Scientist: The target is a bacterial DUF2283 domain-containing protein: MIKFSYDQQTDIFDIKFSDEKIIESEFIEETGLVVDYDENNKIVGIEILSFSKKTAENPELKTLAS

Our starting antibody Fv, with heavy (HC) and light (LC) chains each numbered sequentially, is: VH: DVQLVESGGGLVQPGGSLRLSCTVSGISLSRRSITWVRQAPGKGLEYIGYISRSGSTKYADSVKGRFTISKDTSKNTVYLQMNSLRAEDTAVYYCARIVGDIRALALWGQGTLVTVSS VL: DIQMTQSPSTLSASVGDRVTITCQSSQNVYGNNGLSWYQQKPGKAPKLLIYWASSLESGVPSRFSGSGSGTEFTLTISSLQPDDFATYYCAGVSIFFTVTFGQGTKLEIK

A model of the two together, with the target as the first chain:
């Protein structure tokens, strides 16, 4: 159900919580996250930008990229 | 079905101001984004800016500081306030929606013409 | 700053021809395939044809196809029909939801 992927070329870590259609997305500059929403405004995915920089700050995050 | 309708276009002198409206039906603009795109006569498409789901805005450099996008969810309408207008702002102005699943401009209004001329 | 360059700027062709239009970006597009193609006829709003480089929008004829990834993309019309004479644009939507259009390709009847 929950799916993870990491794109080394863009340094973006992707988390999908469901297969619902993404109707709306938003970039949140304060966190460096893109949040994906379905038609009921429930979160269906998150994209974490600059993932390698964030793993330097929180080393436990490296296990999500494997 | 979802429809977007622009209005408020017209003739305005250089240095003047004009407010365009994008009225939306078929979805609520509460927690929904709208993108503005323009096209000068005989020219290509130009991104102007957008207002995000939460109301944050971004603008193209060509209009930054002169144009402001706002949203009134009670009227299901997005506004483009255009100030300090120049001749090069003469264009058809479209509102459109980026659909997140396809990350492309899938929905477009019919456009409204703004002419900036003495 | 991503820039999109289309070629050719104008293309003359006959009904039944196979037509190819290219779009080149100055940087990799989002996800290497975040490029879309639009058709526009005079006095009308653009119409989405292709998204994610190669996915056909609902209601678009199967003679339209897209290919490419990264920085180079192609729109192909396999057998040109009278309804296909129009201007075509490529565009990318960045992760920040900014949009960059190519300058357009006008497809004219020969």
């Amino acid at each position: 159900m929950i799916k993870f992927s990491y794109d080394q070329q863009t340094d973006i870590f992707d988390i999908k919580f469901s297969d619902e259609k993404i109707i709306e997305s938003e970039f949140i500059e304060e966190t460096g996250l893109v949040v994906d929403y379905d038609e009921n405004n429930k979160i269906v995915g998150i994209e974490i930008l600059s993932f390698s920089k964030k793993t330097a700050e929180n080393p436990e995050l490296k296990t999500l990229a494997s | 079905d979802v429809q977007l309708v622009e209005s408020g276009g017209g003739l305005v002198q250089p240095g003047g101001s004009l407010r365009l409206s994008c009225t939306v039906s078929g979805i609520s603009l509460s927690r929904r984004s709208i993108t503005w795109v323009r096209q000068a006569p005989g020219k290509g498409l130009e991104y102007i800016g957008y207002i995000s789901r939460s109301g944050s805005t971004k603008y193209a450099d060509s209009v930054k500081g002169r144009f402001t996008i706002s949203k009134d969810t009670s009227k299901n309408t997005v506004y483009l306030q255009m100030n300090s207008l120049r001749a090069e702002d003469t264009a058809v102005y479209y509102c459109a929606r980026i659909v997140g699943d396809i990350r492309a401009l899938a929905l477009w209004g019919q456009g409204t013409l703004v002419t900036v001329s003495s | 700053d991503i820039q999109m360059t289309q070629s050719p700027s104008t293309l003359s062709a006959s009904v039944g021809d196979r037509v190819t239009i290219t779009c080149q970006s100055s940087q990799n597009v989002y996800g290497n395939n975040g490029l879309s193609w639009y058709q526009q006829k005079p006095g009308k709003a653009p119409k989405l044809l292709i998204y994610w480089a190669s996915s056909l929008e609902s209601g678009v004829p199967s003679r339209f196809s897209g290919s490419g990834s990264g920085t180079e993309f192609t729109l192909t019309i396999s057998s040109l029909q009278p309804d296909d004479f129009a201007t075509y644009y490529c565009a990318g939507v960045s992760i920040f939801f900014t949009v960059t259009f190519g300058q357009g390709t006008k497809l004219e009847i020969k």

What is the site like?

Colleague: It is mostly strands, mixing acidic E24, E26, D36 and E47 with hydrophobic I12, F27, V34 and L49. Every structure and outcome here is a model's prediction, plausible but unverified.

Scientist: Do HC S54D and LC F97S reduce the hold on the target?

Colleague: Yes, the predicted hold is reduced. HC S54 hydrogen-bonds to target E26, whereas aspartate puts a like charge beside it. LC serine gives up the ring's packing on target S25, E26, F27 and V34. Both probably hurt.

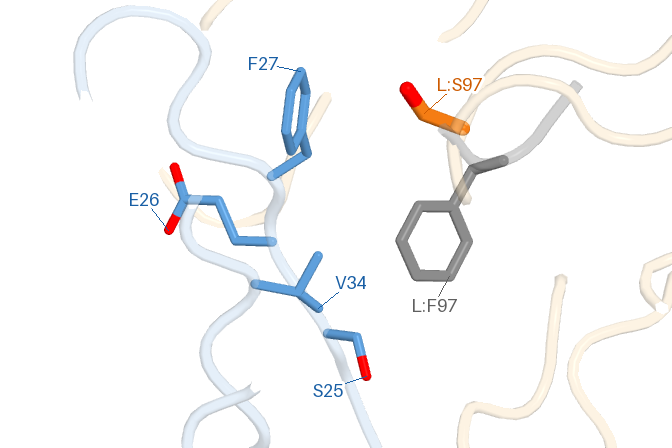
LC F97S by target S25, E26, F27 and V34, with the old side chain gray, the new orange and the target blue. Here and below, any dashes link polar atoms that lie close in one sampled model; the text follows the consensus of the predictions, so the two can differ.

Scientist: What's the verdict on HC R31Q and S33D with LC I95W?

Colleague: Unfavorable: much weaker predicted binding. The model cannot place this variant reliably, so contacts explain nothing. Replacing HC S33, which hydrogen-bonds to target E24, with an acid is one suspect.

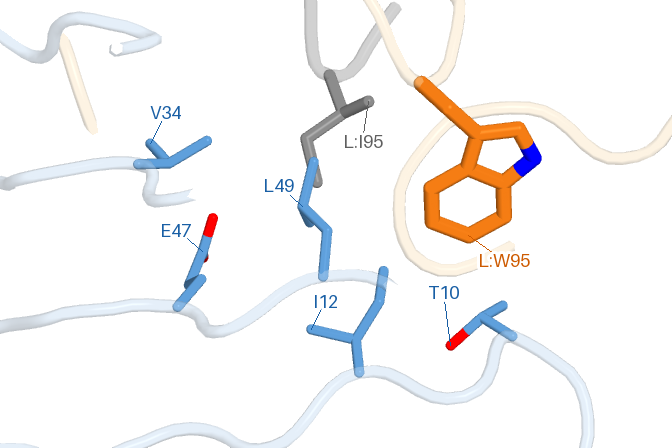
LC I95W, overlaid on the earlier pose, near target I12, V34, E47 and L49.

Scientist: Would HC R97K and LC I95F disrupt binding?

Colleague: No, they enhance predicted binding, and this becomes the working design. HC lysine keeps the salt bridge to target E24, though not the hydrogen bond to I23's backbone. LC phenylalanine extends the packing from target V34 and L49 to I12, F27 and E47, plausibly covering that patch better.

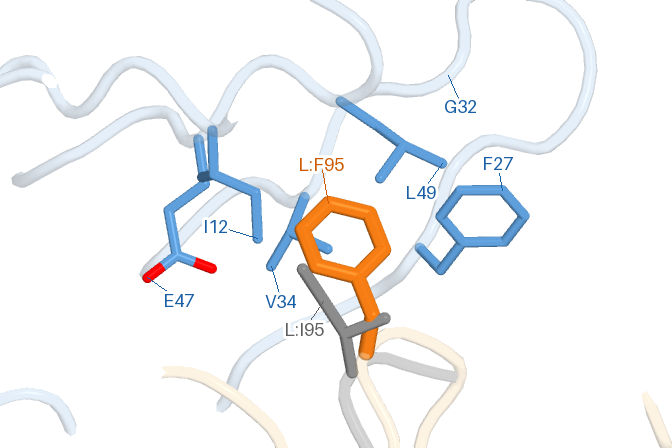
LC I95F among target I12, F27, V34, E47 and L49.

Scientist: Do HC R31H and G100W with LC Y30H loosen the hold?

Colleague: No, the modelled hold is essentially unaffected, so we keep the working design. HC H31 still meets target N41, and HC W100 adds packing along I23 to S25 and a hydrogen bond to E24. LC H30 loses tyrosine's hydrogen bond to target E47, perhaps cancelling that gain.

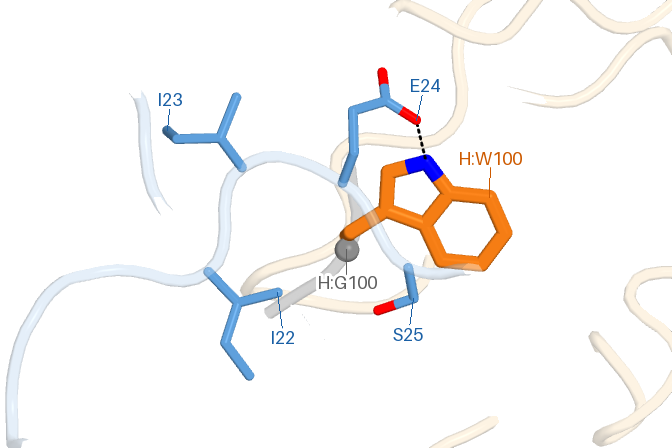
HC G100W beside target I22 to S25.

Scientist: And the verdict on HC Y50K with LC F95L and F96D?

Colleague: Indifferent: no real predicted change, and nothing carries forward. HC 50 contributes little contact either way. LC L95 keeps only target F27 and L49, and LC D96 only F27, so these two rings seem dispensable.

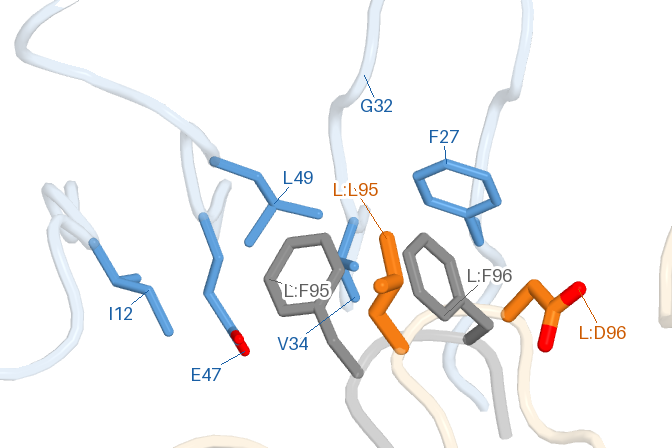
LC F95L and F96D near target F27, V34 and L49.

Scientist: Would HC S33A, Y50K and S54P disrupt binding?

Colleague: Yes, predicted binding suffers. HC A33 keeps only the backbone hydrogen bond to target E24. Proline, with neither hydroxyl nor backbone NH, loses both bonds to E26, and HC S52 lets go too. HC K50 makes no lasting contact, so the missing donors are the likelier cause.

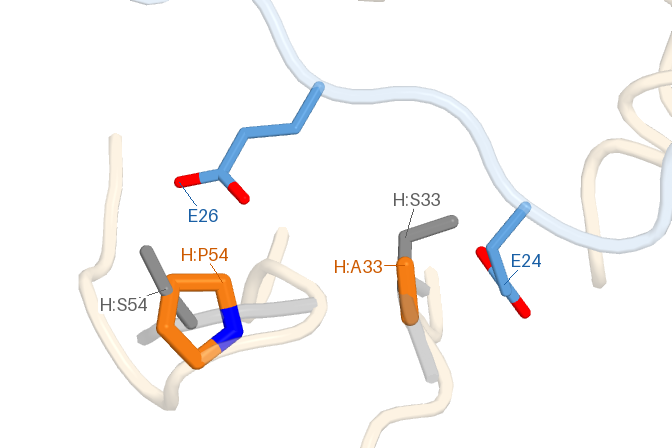
HC S33A and S54P facing target E24 and E26.

Scientist: Do HC Y50F and D101Y with LC F97P weaken the hold?

Colleague: Yes, the expected hold is weaker. HC F50 sits idle, and HC Y101 still packs against target K21 and I22, adding a backbone hydrogen bond. But LC P97 abandons target S25 and V34, again suggesting that ring matters.

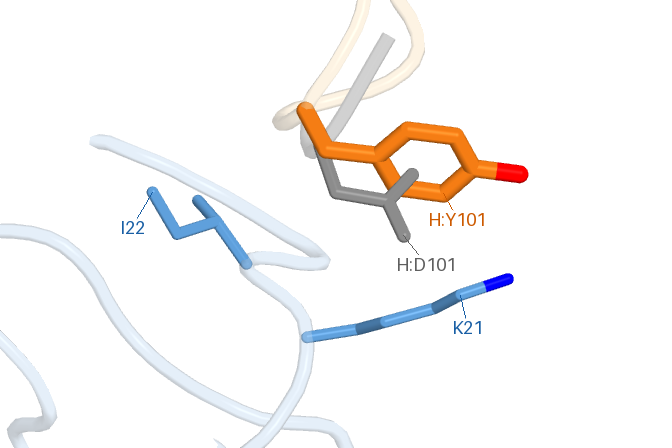
HC D101Y against target K21 and I22.

Scientist: How do LC N33Y, F95E and F96S fare?

Colleague: Favorably: stronger predicted binding, giving a new working design. LC Y33 packs on target Q9 and T10, where asparagine had no stable contact. LC E95 and S96 retain only target F27, while HC R53 gains a salt bridge to E26, and HC R103 one to D36. These gains may outweigh the lost packing, though no mutation is isolated.

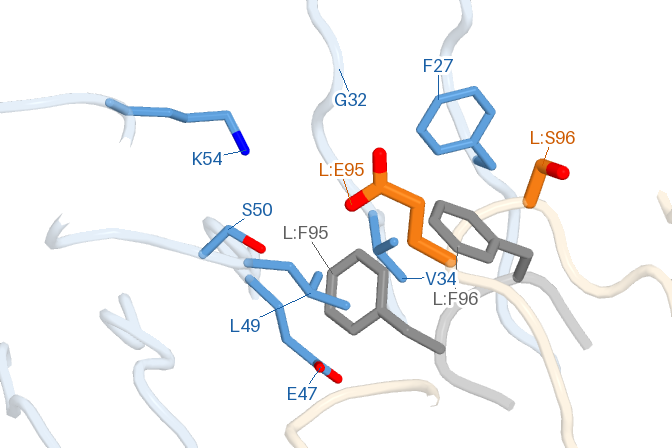
LC F95E and F96S near target F27, V34, L49 and K54.

Scientist: Would HC S33I and S52T with LC G31S disrupt binding?

Colleague: Yes, predicted binding falls sharply. HC I33 loses the side-chain hydrogen bond to target E24, and HC T52 the one to E26. LC S31 gains contact with target T10, but HC R103 releases S25 and D36. Branched side chains may fit poorly beside those glutamates.

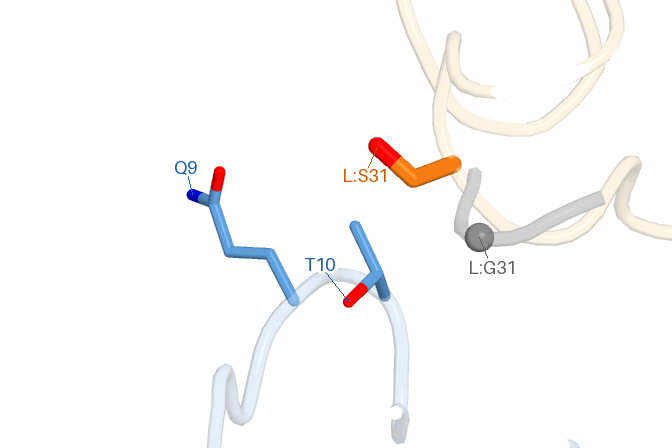
LC G31S by target Q9 and T10, with the old binder overlaid on the new pose.

Scientist: Do HC D101S and LC Y30K reduce the hold?

Colleague: Yes, the predicted hold is greatly reduced. HC S101 still contacts target I22, but LC K30 forfeits tyrosine's packing on V34 and L49 and its hydrogen bond to E47. HC R103 again releases target D36. Positive charge alone seems no substitute for that ring.

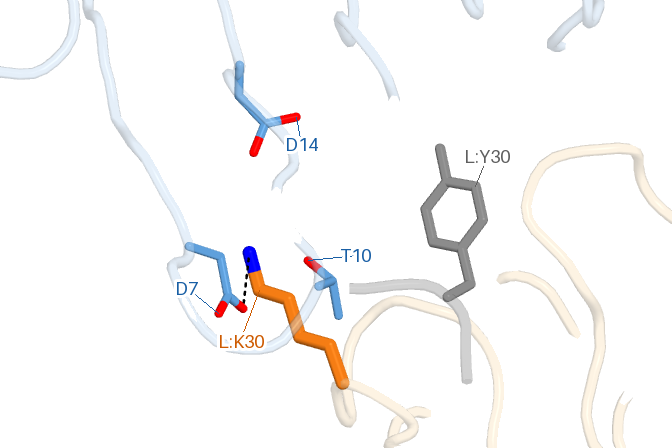
LC Y30K near target D7, T10 and D14, with the old binder superimposed.

Scientist: What's the verdict on LC G31S, N32H and F97I?

Colleague: Unfavorable: weaker modelled binding. LC S31 only grazes the target, LC H32 drops the hydrogen bond to target Q9's backbone, and LC I97 keeps just F27 of the ring's partners. LC Y30 also loses target V34 and E47, so the cost may be shared.

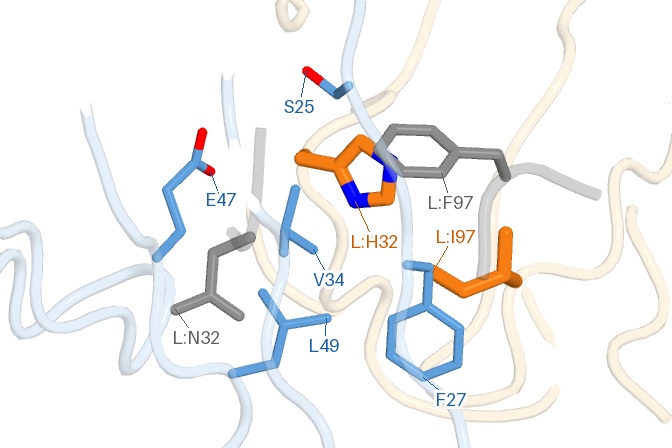
LC F97I and N32H near target F27, V34 and E47, with the old binder superimposed.

Scientist: Would LC G31W and N32S disrupt binding?

Colleague: No, predicted binding looks undisturbed, and the working design stays. Both merely brush the target. The bond to target Q9 goes, and LC Y30 trades V34, E47 and L49 for T10, while LC Y33 gains I12. The loop's new contacts may compensate.

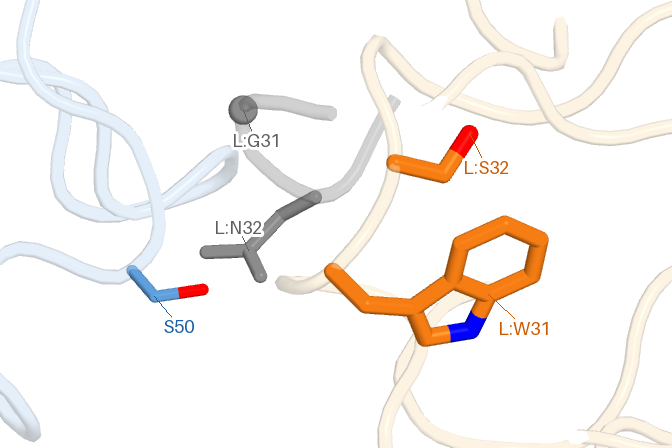
LC N32S and G31W near target S50, with the old binder superimposed.

Scientist: Do HC R53Y and G100W with LC Y30W loosen the hold?

Colleague: Yes, the computed hold is looser. HC Y53 packs broadly but loses the salt bridge to target E26 and hydrogen bond to Y37. HC W100 again covers target I23 to S25, and LC W30 keeps V34 and E47 but not L49. Extra packing may not repay the lost polar bonds.

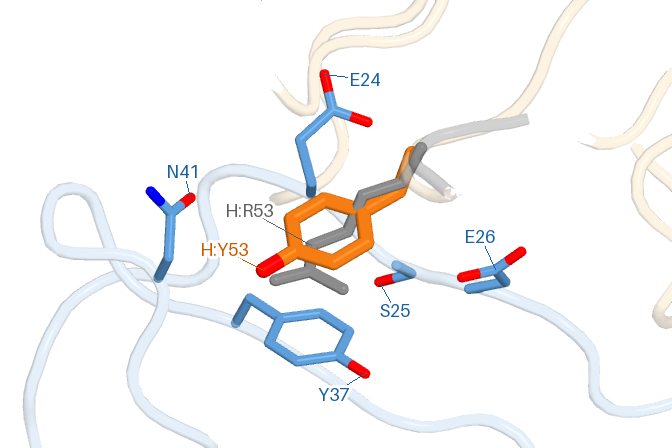
HC R53Y among target E24, E26, Y37 and N41.

Scientist: Your verdict on HC R31Q, Y50H and K58Y?

Colleague: Favorable: stronger predicted binding, so this becomes the working design. HC Q31 still meets target N41, HC H50 has no steady partner, and HC Y58 gives up a salt bridge to E29. HC R53 gains a backbone hydrogen bond to target E26, but the contacts hardly explain the improvement.

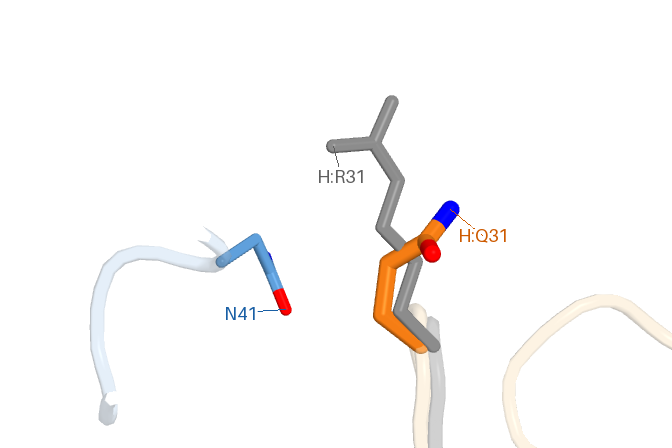
HC R31Q beside target N41.

Scientist: Would HC S33T and LC N32Q disrupt binding?

Colleague: Yes, predicted binding weakens. HC T33 keeps both hydrogen bonds to target E24, but the longer LC Q32 misses Q9's backbone, and neighboring LC Y30 and Y33 lose V34 and Q9 respectively. A shifted loop may be responsible.

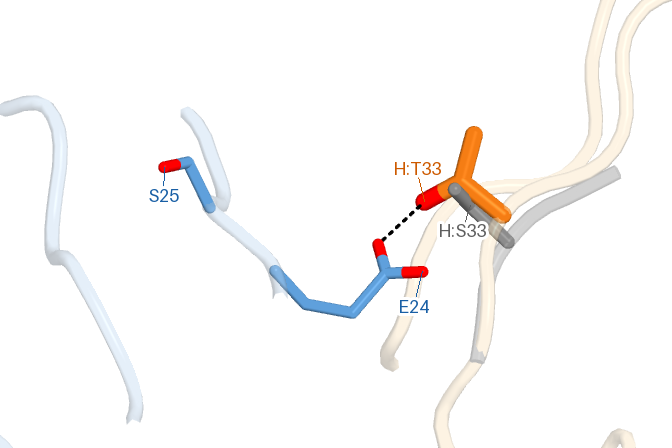
HC S33T beside target E24 and S25.

Scientist: Which design is best overall?

Colleague: The one carrying HC R31Q, Y50H, K58Y and R97K with LC N33Y, I95E and F96S. It has a confident pose and far stronger predicted binding than the start: VH: DVQLVESGGGLVQPGGSLRLSCTVSGISLSQRSITWVRQAPGKGLEYIGHISRSGSTYYADSVKGRFTISKDTSKNTVYLQMNSLRAEDTAVYYCAKIVGDIRALALWGQGTLVTVSS VL: DIQMTQSPSTLSASVGDRVTITCQSSQNVYGNYGLSWYQQKPGKAPKLLIYWASSLESGVPSRFSGSGSGTEFTLTISSLQPDDFATYYCAGVSESFTVTFGQGTKLEIK

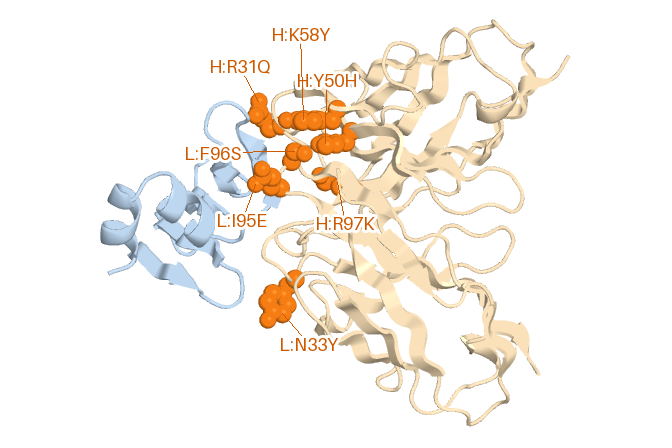
The final complex, target pale blue and binder pale orange, with changed side chains as orange spheres.

Scientist: So what does this target want?

Colleague: The predictions favor small hydrogen-bond donors facing its glutamates: HC S33 for E24, and HC S52 and S54 for E26. Basic HC R53, K97 and R103 suit target E26, E24 and D36/E47 respectively. Aromatics are favored at LC F97, over target F27 and V34; LC Y30, over V34, E47 and L49; and LC Y33, over Q9 and T10. LC 95 and 96 tolerate polar residues.

With the caution that mutations always came in groups, the predictions argue against acids at HC 33 or 54, replacing those serines, losing HC R53's charge, or removing the rings at LC 30 and 97.